Substitutions in a nanobody against a HAD family hydrolase

The site on this HAD family hydrolase posed a problem of mixed chemistry. Its helices and adjoining loops carry several glutamates alongside histidines and small or branched nonpolar side chains. A binder covering such a surface has to shield the nonpolar parts from water without stranding carboxylates or backbone groups that need polar partners. All structures and effects on binding described here were computed, so they are plausible estimates and none is a measurement.

Target sequence: MLLKAVFWDLDGTLIDSEPLWHDGEIEIAHNNGGEWNEDLGWECSGTPVPHVAEVMIAHGCTLSVPEIDKQLKDYVFKAEVERLPWIPGVQDVLHSLKEADIPSMLVTTSPRRMAENIMKQADGLLAGYVCGDDPYEHKPSPAPYLAAAERLGIAPEDMVKCVVMEDSSSGLRSGAASGATLIAQTGWIRTDTSGLGQFASIDSYEGIDAAALDAFVRQRLGE

Starting nanobody (VHH, 120 residues): QLQLVESGGGLVQAGGSMRLSCAASGTSNIYLMGWHRQAPGKQRELVARIYGGDIKYDDSVKGRFTISRDNTKNTVYLQMNSLKVEDTAVYYCAAVERLESWTRGLTAYWGQGTQVTVSS

This is the structural model for those sequences.
């Protein structure tokens, strides 16, 4: 195989946290005098947590923005410590990469406590991580992906032989700028992310394994 | 880019009345307007809001305060009667805009706030 490594974003790529965020919003709002529901959760999806908090307050939640931010993040973290909401088929992809001796790395803006939880529940399927607490420029900078490659001993000129799996605008720009073969996951994001430098897009992991990811690299290299 | 323009506020004796108003300007799809207040050392709390035809009041102001909305002017009013010293706070206008996007989203806007001081 030409494929040297796969670098994985977290949310919308490895796990689907949106239902947990919505559940937390509903619980926190209802416990604090506010009105909230799943439809409002979806209408706020993809916005920063302080932005969602402002909308929750406008709907009657009595907590401050910092209090909502902390409680939402703690709610989702606690739920994900109990069980990660893995995107269907992604664990099989990770297994196929491990069987092919191709390392997978997590590259996330999440704090270290979340990255450590992901590593634990990946049960040896991830070789390491770069997280939001590491001293690199955040996405859309390519720095987190280049740092992950460096930790695997992969030279920058070999990034083209690596896959970056991403779903978000900032993540796709980061992966494109790294020089990796960029694959957009579109199945768990509700915004149009076309035209951000992705080599290909997929909307599920059905039919995806180490050989399929190697084929994307071979196609990009003109093989 | 929604702007909220508040008017009203000031000093009033207990038992008195005051009317606050807040106009939203700009192109917007506003589905919620309301009033919040923040007393010194306390958290900001909902006083009243109007969402579609539905109205909610905080229990402490029911029967004394009335919220209304003029949809032709995108203006919300708060009529405050039988004011108590405990109603002393900074009052903030709130509006929630629904952006015309097939994927999302809601944006909350806040006024600069107006001081209401109720003296005994």
């Amino acid at each position: 195989m030409l494929l040297k490594a796969v670098f994985w974003d977290l949310d919308g790529t490895l796990i689907d946290s949106e239902p947990l965020w919505h559940d937390g919003e509903i619980e926190i709002a209802h416990n604090n005098g506010g009105e909230w529901n799943e439809d409002l959760g979806w209408e706020c999806s993809g916005t920063p947590v302080p932005h969602v908090a402002e909308v929750m307050i406008a709907h009657g939640c009595t907590l401050s923005v910092p209090e909502i931010d902390k409680q939402l993040k703690d709610y989702v973290f606690k739920a994900e410590v109990e069980r990660l909401p893995w995107i269907p088929g992604v664990q099989d992809v990770l297994h196929s990469l491990k069987e092919a001796d191709i390392p997978s790395m997590l590259v996330t803006t999440s704090p270290r406590r979340m990255a450590e939880n992901i590593m634990k529940q990946a049960d040896g399927l991830l070789a390491g991580y770069v997280c939001g607490d590491d001293p690199y420029e955040h996405k859309p900078s390519p720095a987190p992906y280049l740092a992950a490659a460096e930790r695997l001993g992969i030279a920058p000129e070999d990034m083209v032989k690596c896959v970056v799996m991403e779903d978000s605008s900032s993540g796709l720009r980061s992966g494109a700028a790294s020089g990796a073969t960029l694959i957009a996951q579109t199945g768990w994001i509700r915004t149009d992310t076309s035209g951000l430098g992705q080599f290909a897009s997929i909307d599920s992991y059905e039919g995806i394994d180490a050989a399929a990811l190697d084929a994307f690299v071979r196609q990009r290299l003109g093989e | 880019q929604l702007q909220l323009v508040e008017s009203g506020g000031g000093l009033v004796q207990a038992g008195g009345s005051m009317r606050l108003s807040c106009a939203a300007s700009g192109t917007s799809n506003i589905y919620l307007m309301g009033w919040h207040r923040q007393a010194p050392g306390k958290q900001r709390e909902l006083v009243a809001r109007i969402y579609g035809g539905d109205i909610k009041y905080d229990d402490s102001v029911k029967g004394r305060f009335t919220i209304s909305r003029d949809n032709t002017k995108n203006t919300v009013y708060l009529q405050m009667n039988s004011l108590k010293v405990e109603d002393t706070a900074v009052y903030y206008c709130a509006a929630v805009e629904r952006l015309e996007s097939w994927t999302r989203g809601l944006t909350a806007y806040w006024g600069q706030g107006t001081q209401v001081t109720v003296s005994s």

Residues are numbered sequentially along each chain, without an antibody numbering scheme. Every substitution was in the binder, and each variant was made from the running best and compared with it. The starting design could not be placed on the target with confidence.

Note on R49K: predicted binding went up. The binder now took a defined position, with K49 in CDR2 forming a salt bridge to target E35 and a hydrogen bond to the backbone of target H59. Lysine's ammonium group suits both partners. Arginine is also a positively charged donor, however, and with no reliable starting complex to compare, the reason for the gain remained unclear. R49K was carried forward.

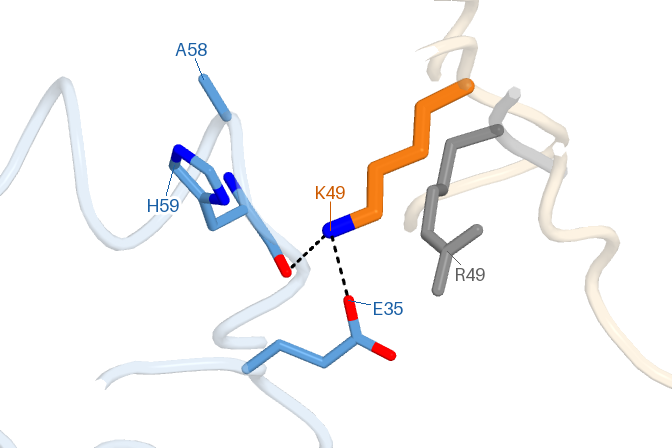
R49K beside target E35, A58 and H59, with the old side chain in gray, the new one in orange and target residues in blue. Here and below, any dashes link polar atoms that lie close in one sampled model; the text goes by what most predictions agree on, which may be fewer bonds.

The model suggested that L99P left affinity for the target higher than before. Neither leucine nor proline at this CDR3 position kept a consistent contact with the target, so the contacts did not explain the result. Proline restricts backbone rotation and may have favored a loop shape suited to binding. This variant became the running best.

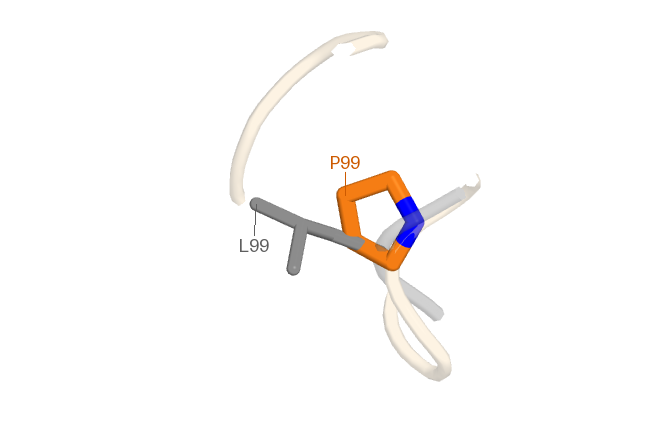
L99P in the binder, with no target residue near enough to be drawn.

Evaluated Y31E/L32S/L106I. This binder was predicted to bind far more weakly than the running best, and its placement became uncertain. In CDR1, Y31 had rested against target L40 and H59 and hydrogen bonded to the latter, while L32 also lay against that histidine. In CDR3, L106 had nestled among target E43, C44 and V55, its backbone hydrogen bonded to that of E43. Added negative charge near an acidic surface, lost nonpolar contact and altered branching were all possible causes that this variant could not separate. None of the substitutions was kept.

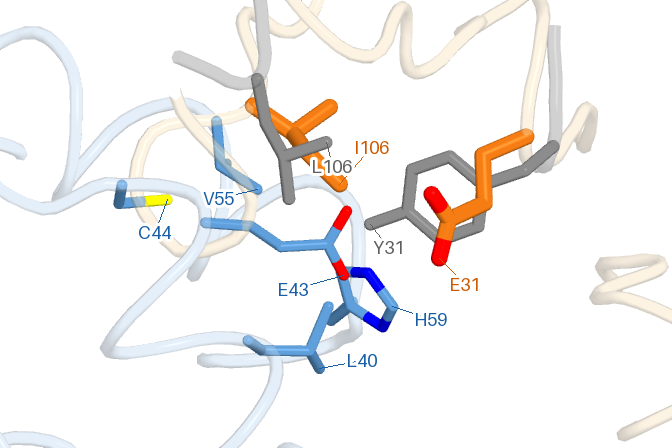
L106I and Y31E overlaid on the earlier design's pose, with target L40, E43, C44, V55 and H59.

Tried Y31F/W102N/L106I; binding to the target dropped sharply, per the model, and no reliable complex emerged. Phenylalanine lacks the hydroxyl that Y31 could offer target H59, while W102 in CDR3 had only grazed target T191. L106I was shared with the previous variant, which made it a suspect: isoleucine branches next to the backbone and might have disturbed the fit around target E43. It was never tested alone, so this stayed an inference. The variant was set aside.

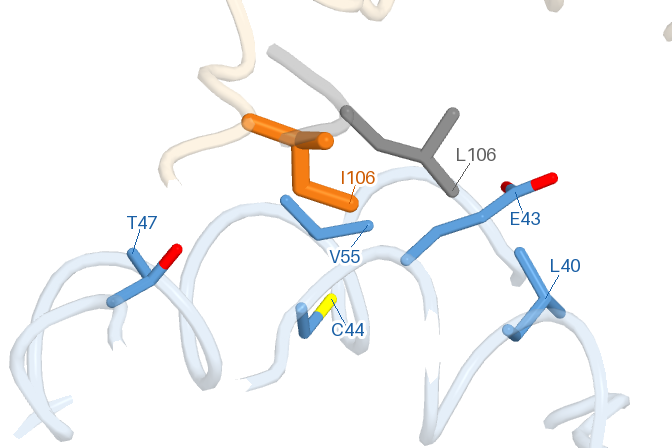
L106I with target L40, E43, C44, T47 and V55.

Note on L32F: computed binding went down by a large margin. Leucine had contacted target H59, and phenylalanine reached both A58 and H59. Elsewhere, binder framework residue Q43 came against target T62 and hydrogen bonded to its backbone, but binder K49 lost its bond to the backbone of target H59. The larger ring may have nudged the binder into a poorer seating despite the new contacts. Leucine was retained.

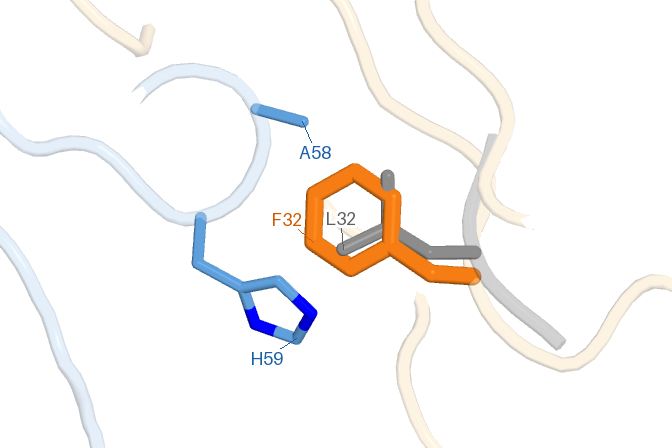
L32F next to target A58 and H59.

The model suggested that Y51K/W102H raised affinity above that of the running best. Binder Y51 in CDR2 had leaned on target H59, whereas lysine found no lasting partner. Histidine at 102 brushed target T191 as lightly as tryptophan had. The gains appeared further along CDR3, where the L106 backbone hydrogen bonded to target H51 and binder T107 settled against the same histidine. A small loop adjustment, or extra positive charge near an acidic site, might have helped, though neither substitution could be credited alone. Both were carried forward.

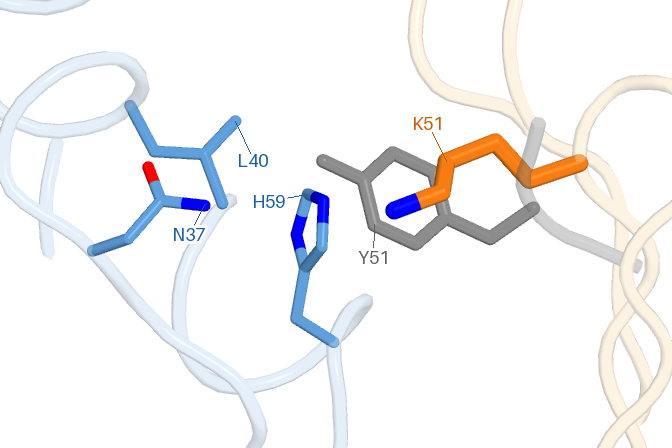
Y51K with target N37, L40 and H59.

Evaluated Y31I. This binder was expected to bind about as strongly as the running best. Tyrosine's hydrogen bond and packing with target H59 disappeared, and isoleucine made no persistent contact. Binder K51 picked up a hydrogen bond to that histidine, and binder H36 met target I57. Meanwhile, binder K49 lost its bond to the target H59 backbone, and binder K56 lost a salt bridge to target E35. Gains and losses may have cancelled, suggesting that the tyrosine was dispensable. The running best was unchanged.

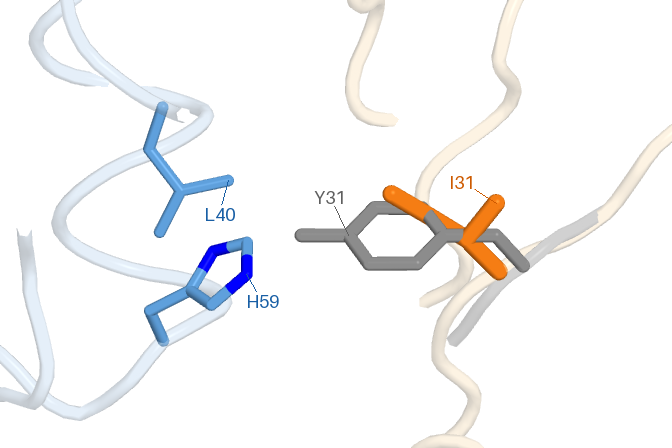
Y31I near target L40 and H59.

Tried A108Y; modelled binding to the target fell steeply. A108 in CDR3 had sat against E54 and V55 on a target helix, and with tyrosine the binder no longer docked convincingly. Alanine's methyl group allows a close approach to a helix, and there was probably no room for an aromatic ring. Alanine stayed.

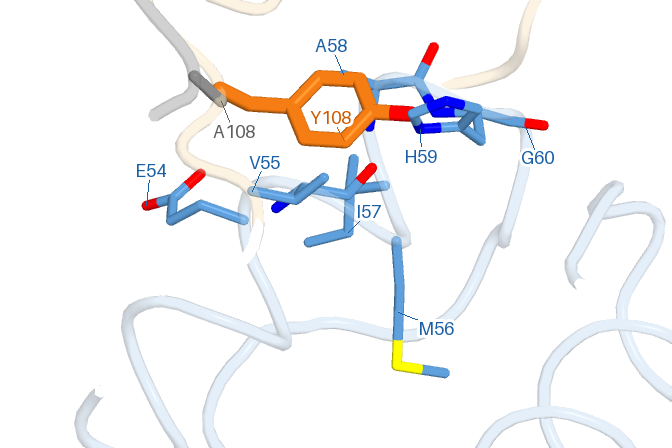
A108Y superimposed on the earlier design's pose, alongside target residues E54 through G60.

Note on L106K/A108E: predicted binding went far down. The binder had no well-defined position once these nonpolar CDR3 residues were charged. Lysine might seem a match for target E43, but leucine had also been in contact with target C44 and V55, where burying a charge would be costly. Glutamate at 108 would have faced the like charge of target E54. Either could have accounted for the loss, and both were discarded.

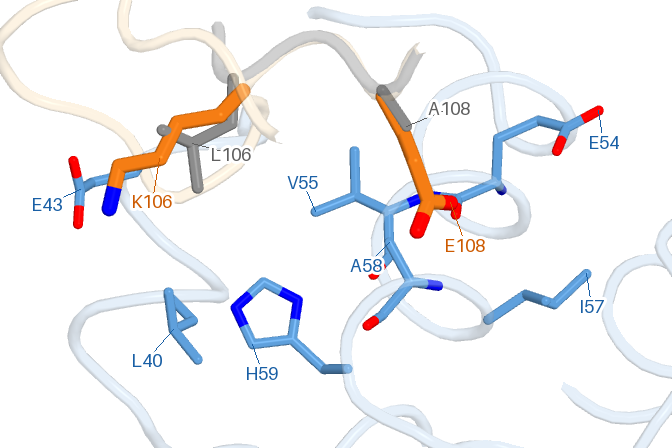
L106K/A108E laid over the earlier design's pose, with target residues including E43, E54 and V55.

The model suggested that V96W/R98N left affinity much lower than before, with no trustworthy placement of the binder. In CDR3, V96 had been in only glancing contact with target V55, A58 and H59, and R98 had formed a salt bridge with target E43. Light contact need not mean that there is space for tryptophan, and neutral asparagine cannot replace an ion pair. Crowding, lost charge or both may have been responsible. The pair was not kept.

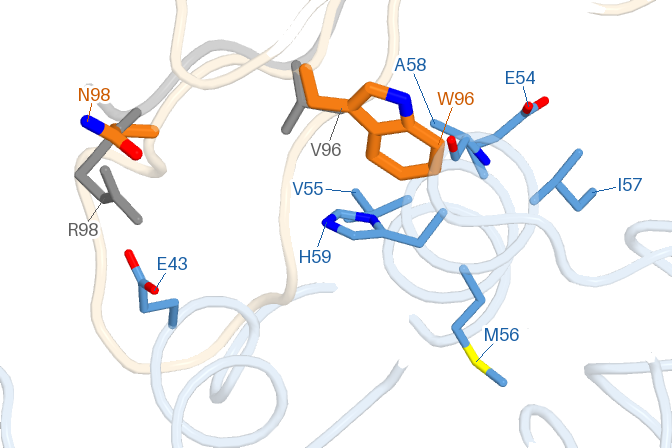
V96W/R98N overlaid on the earlier design's pose, with target E43 and the stretch from E54 to H59.

Evaluated S28L. This binder was computed to bind much more weakly than the running best. S28 in CDR1 had no regular contact with the target, yet the leucine variant could not be positioned with any certainty. The contacts offered no explanation, although replacing a small polar residue might have altered the loop's shape. Serine was retained.

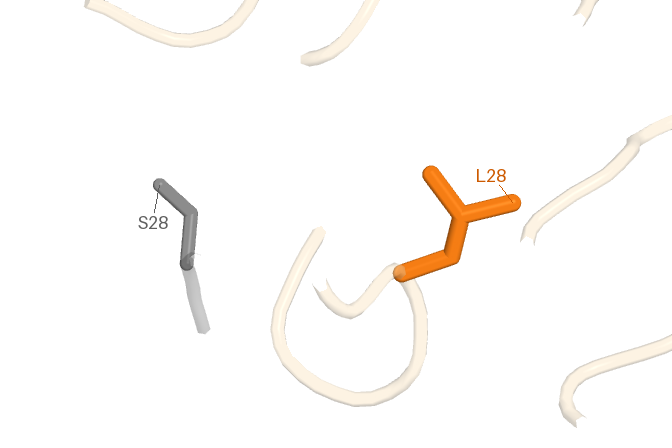
S28L placed on the earlier design's pose, with no target residue within drawing range.

Tried L106D; binding to the target dropped heavily in the prediction, and the complex became ill defined. Leucine had fitted against target E43, C44 and V55, while its backbone bonded to target H51 and the E43 backbone. Aspartate offers little nonpolar surface and would bring a carboxylate close to that glutamate. As a single substitution, it showed that position 106 mattered in its own right, probably because leucine's fit also held the backbone where it could bond. L106 stayed.

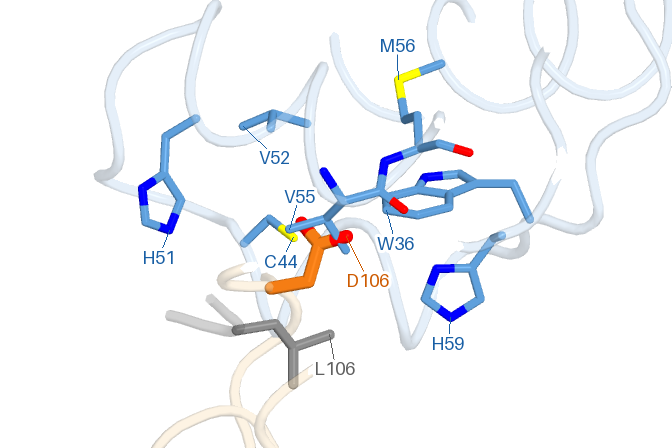
L106D superimposed on the earlier design's pose, among target residues including C44, H51, V52 and V55.

Note on G105N/A108M: expected binding went down greatly, and no dependable binding position remained. G105 in CDR3 had only skimmed target E43, T47 and H51, while A108 had lain against target E54 and V55. Methionine, like tyrosine and glutamate before it, may have been too large for position 108. An effect of asparagine at 105 could not be excluded. Neither was carried forward.

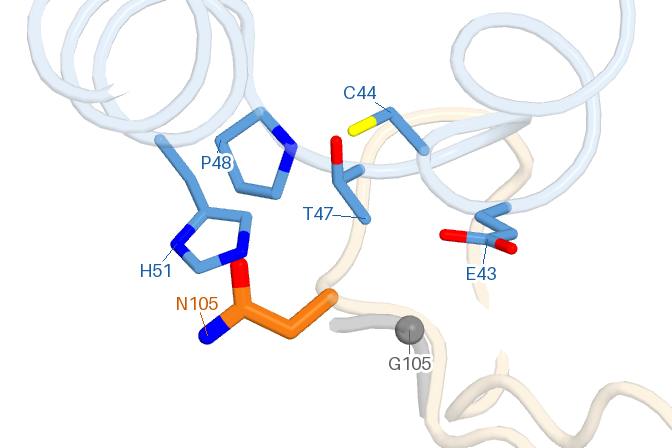
G105N with target E43, C44, T47, P48 and H51.

The model suggested that Y31I/T107A left affinity roughly where it was. Position 31 again gave up its contacts with target H59, binder K51 again gained a hydrogen bond to that residue, and binder K49 lost its bond to the histidine's backbone. In CDR3, threonine's packing against target H51 gave way to a faint contact between alanine and target V55. Since Y31I alone had also been about neutral, the T107 side chain appeared to contribute little. The running best stood.

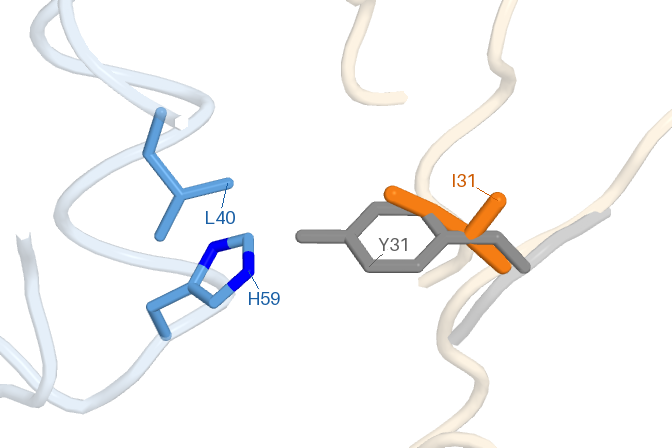
Y31I in the Y31I/T107A variant, beside target L40 and H59.

Evaluated L32W. This binder was modelled as binding far more weakly than the running best. Where leucine had rested on target H59, tryptophan left the binder without a credible docking position. Both aromatic replacements at 32 had now fared badly on their own, which pointed to limited space beside that histidine. Leucine was kept.

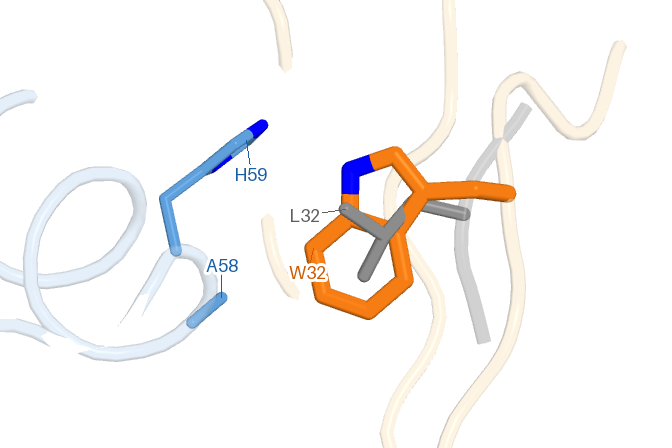
L32W laid over the earlier design's pose, with target A58 and H59.

Tried Y31T/K49R/G105R; binding to the target rose, per the model. Where glycine had made only passing contact, R105 hydrogen bonded to the backbone of target W42, E43 and S45 and lay along E43 and T47. Arginine suits such a spot because its long side chain ends in a group able to donate to several carbonyls. T31 kept none of tyrosine's contacts with target H59. The restored R49 held the salt bridge to target E35 but not the bond to the H59 backbone, and binder K56 lost its own bridge to E35. R105 was the likeliest source of the gain, though it was not isolated. All three substitutions were kept.

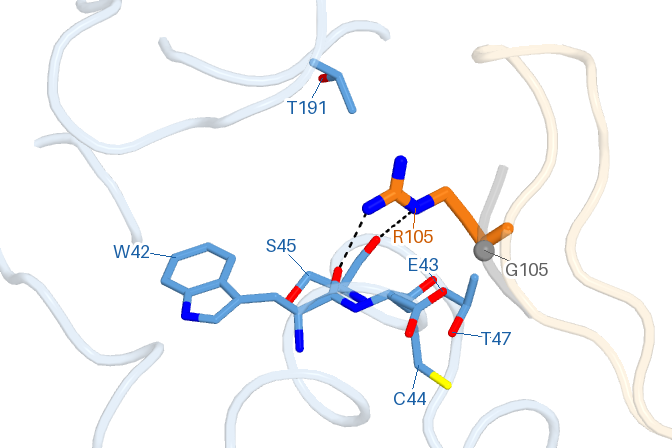
G105R with target W42, E43, C44, S45, T47 and T191.

This last variant was the overall best and was predicted to bind far better than the start, with a confidently modelled interface. Because position 49 had returned to arginine, its net difference from the start was Y31T/Y51K/L99P/W102H/G105R.

Final sequence: QLQLVESGGGLVQAGGSMRLSCAASGTSNITLMGWHRQAPGKQRELVARIKGGDIKYDDSVKGRFTISRDNTKNTVYLQMNSLKVEDTAVYYCAAVERPESHTRRLTAYWGQGTQVTVSS

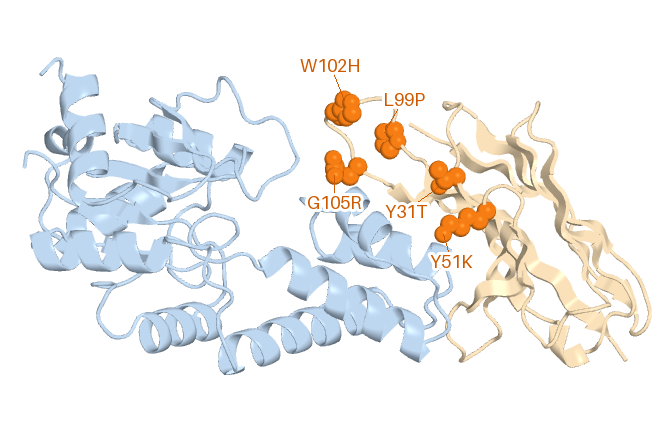
The whole final complex, with the target in pale blue, the binder in pale orange and side chains that differ from the start as orange spheres.

The predictions favored an interface carried largely by CDR3. They preferred leucine at 106 against target E43, C44 and V55, and a small alanine at 108 against target E54 and V55. The best design also had a compact V96 beside target H59, R98 paired with target E43 and R105 bonded to the target backbone, although these three positions were only varied in combination. Proline at 99 helped without a steady contact of its own.

Outside CDR3, the predictions favored a medium aliphatic residue at 32 against target H59, and a positive residue at 49 for target E35, with lysine and arginine each able to form that bridge. Binder D54 remained near the same glutamate, a possible repulsion that went untested. The unvaried framework completed the surface: binder H36 met target A58, Q43 bonded to target S64 and E67, L46 covered target G60, and W110 bonded to target E54 while resting on I57 and A58.

Positions 31 and 107 tolerated some change. The predictions argued against aromatic rings at 32, added bulk at 108, aspartate at 106 and, for unclear reasons, leucine at 28. With less certainty, they also disfavored isoleucine or lysine at 106. Overall they favored closely fitting nonpolar side chains on the target's helices, flanked by positive residues that could reach its glutamates and backbone carbonyls.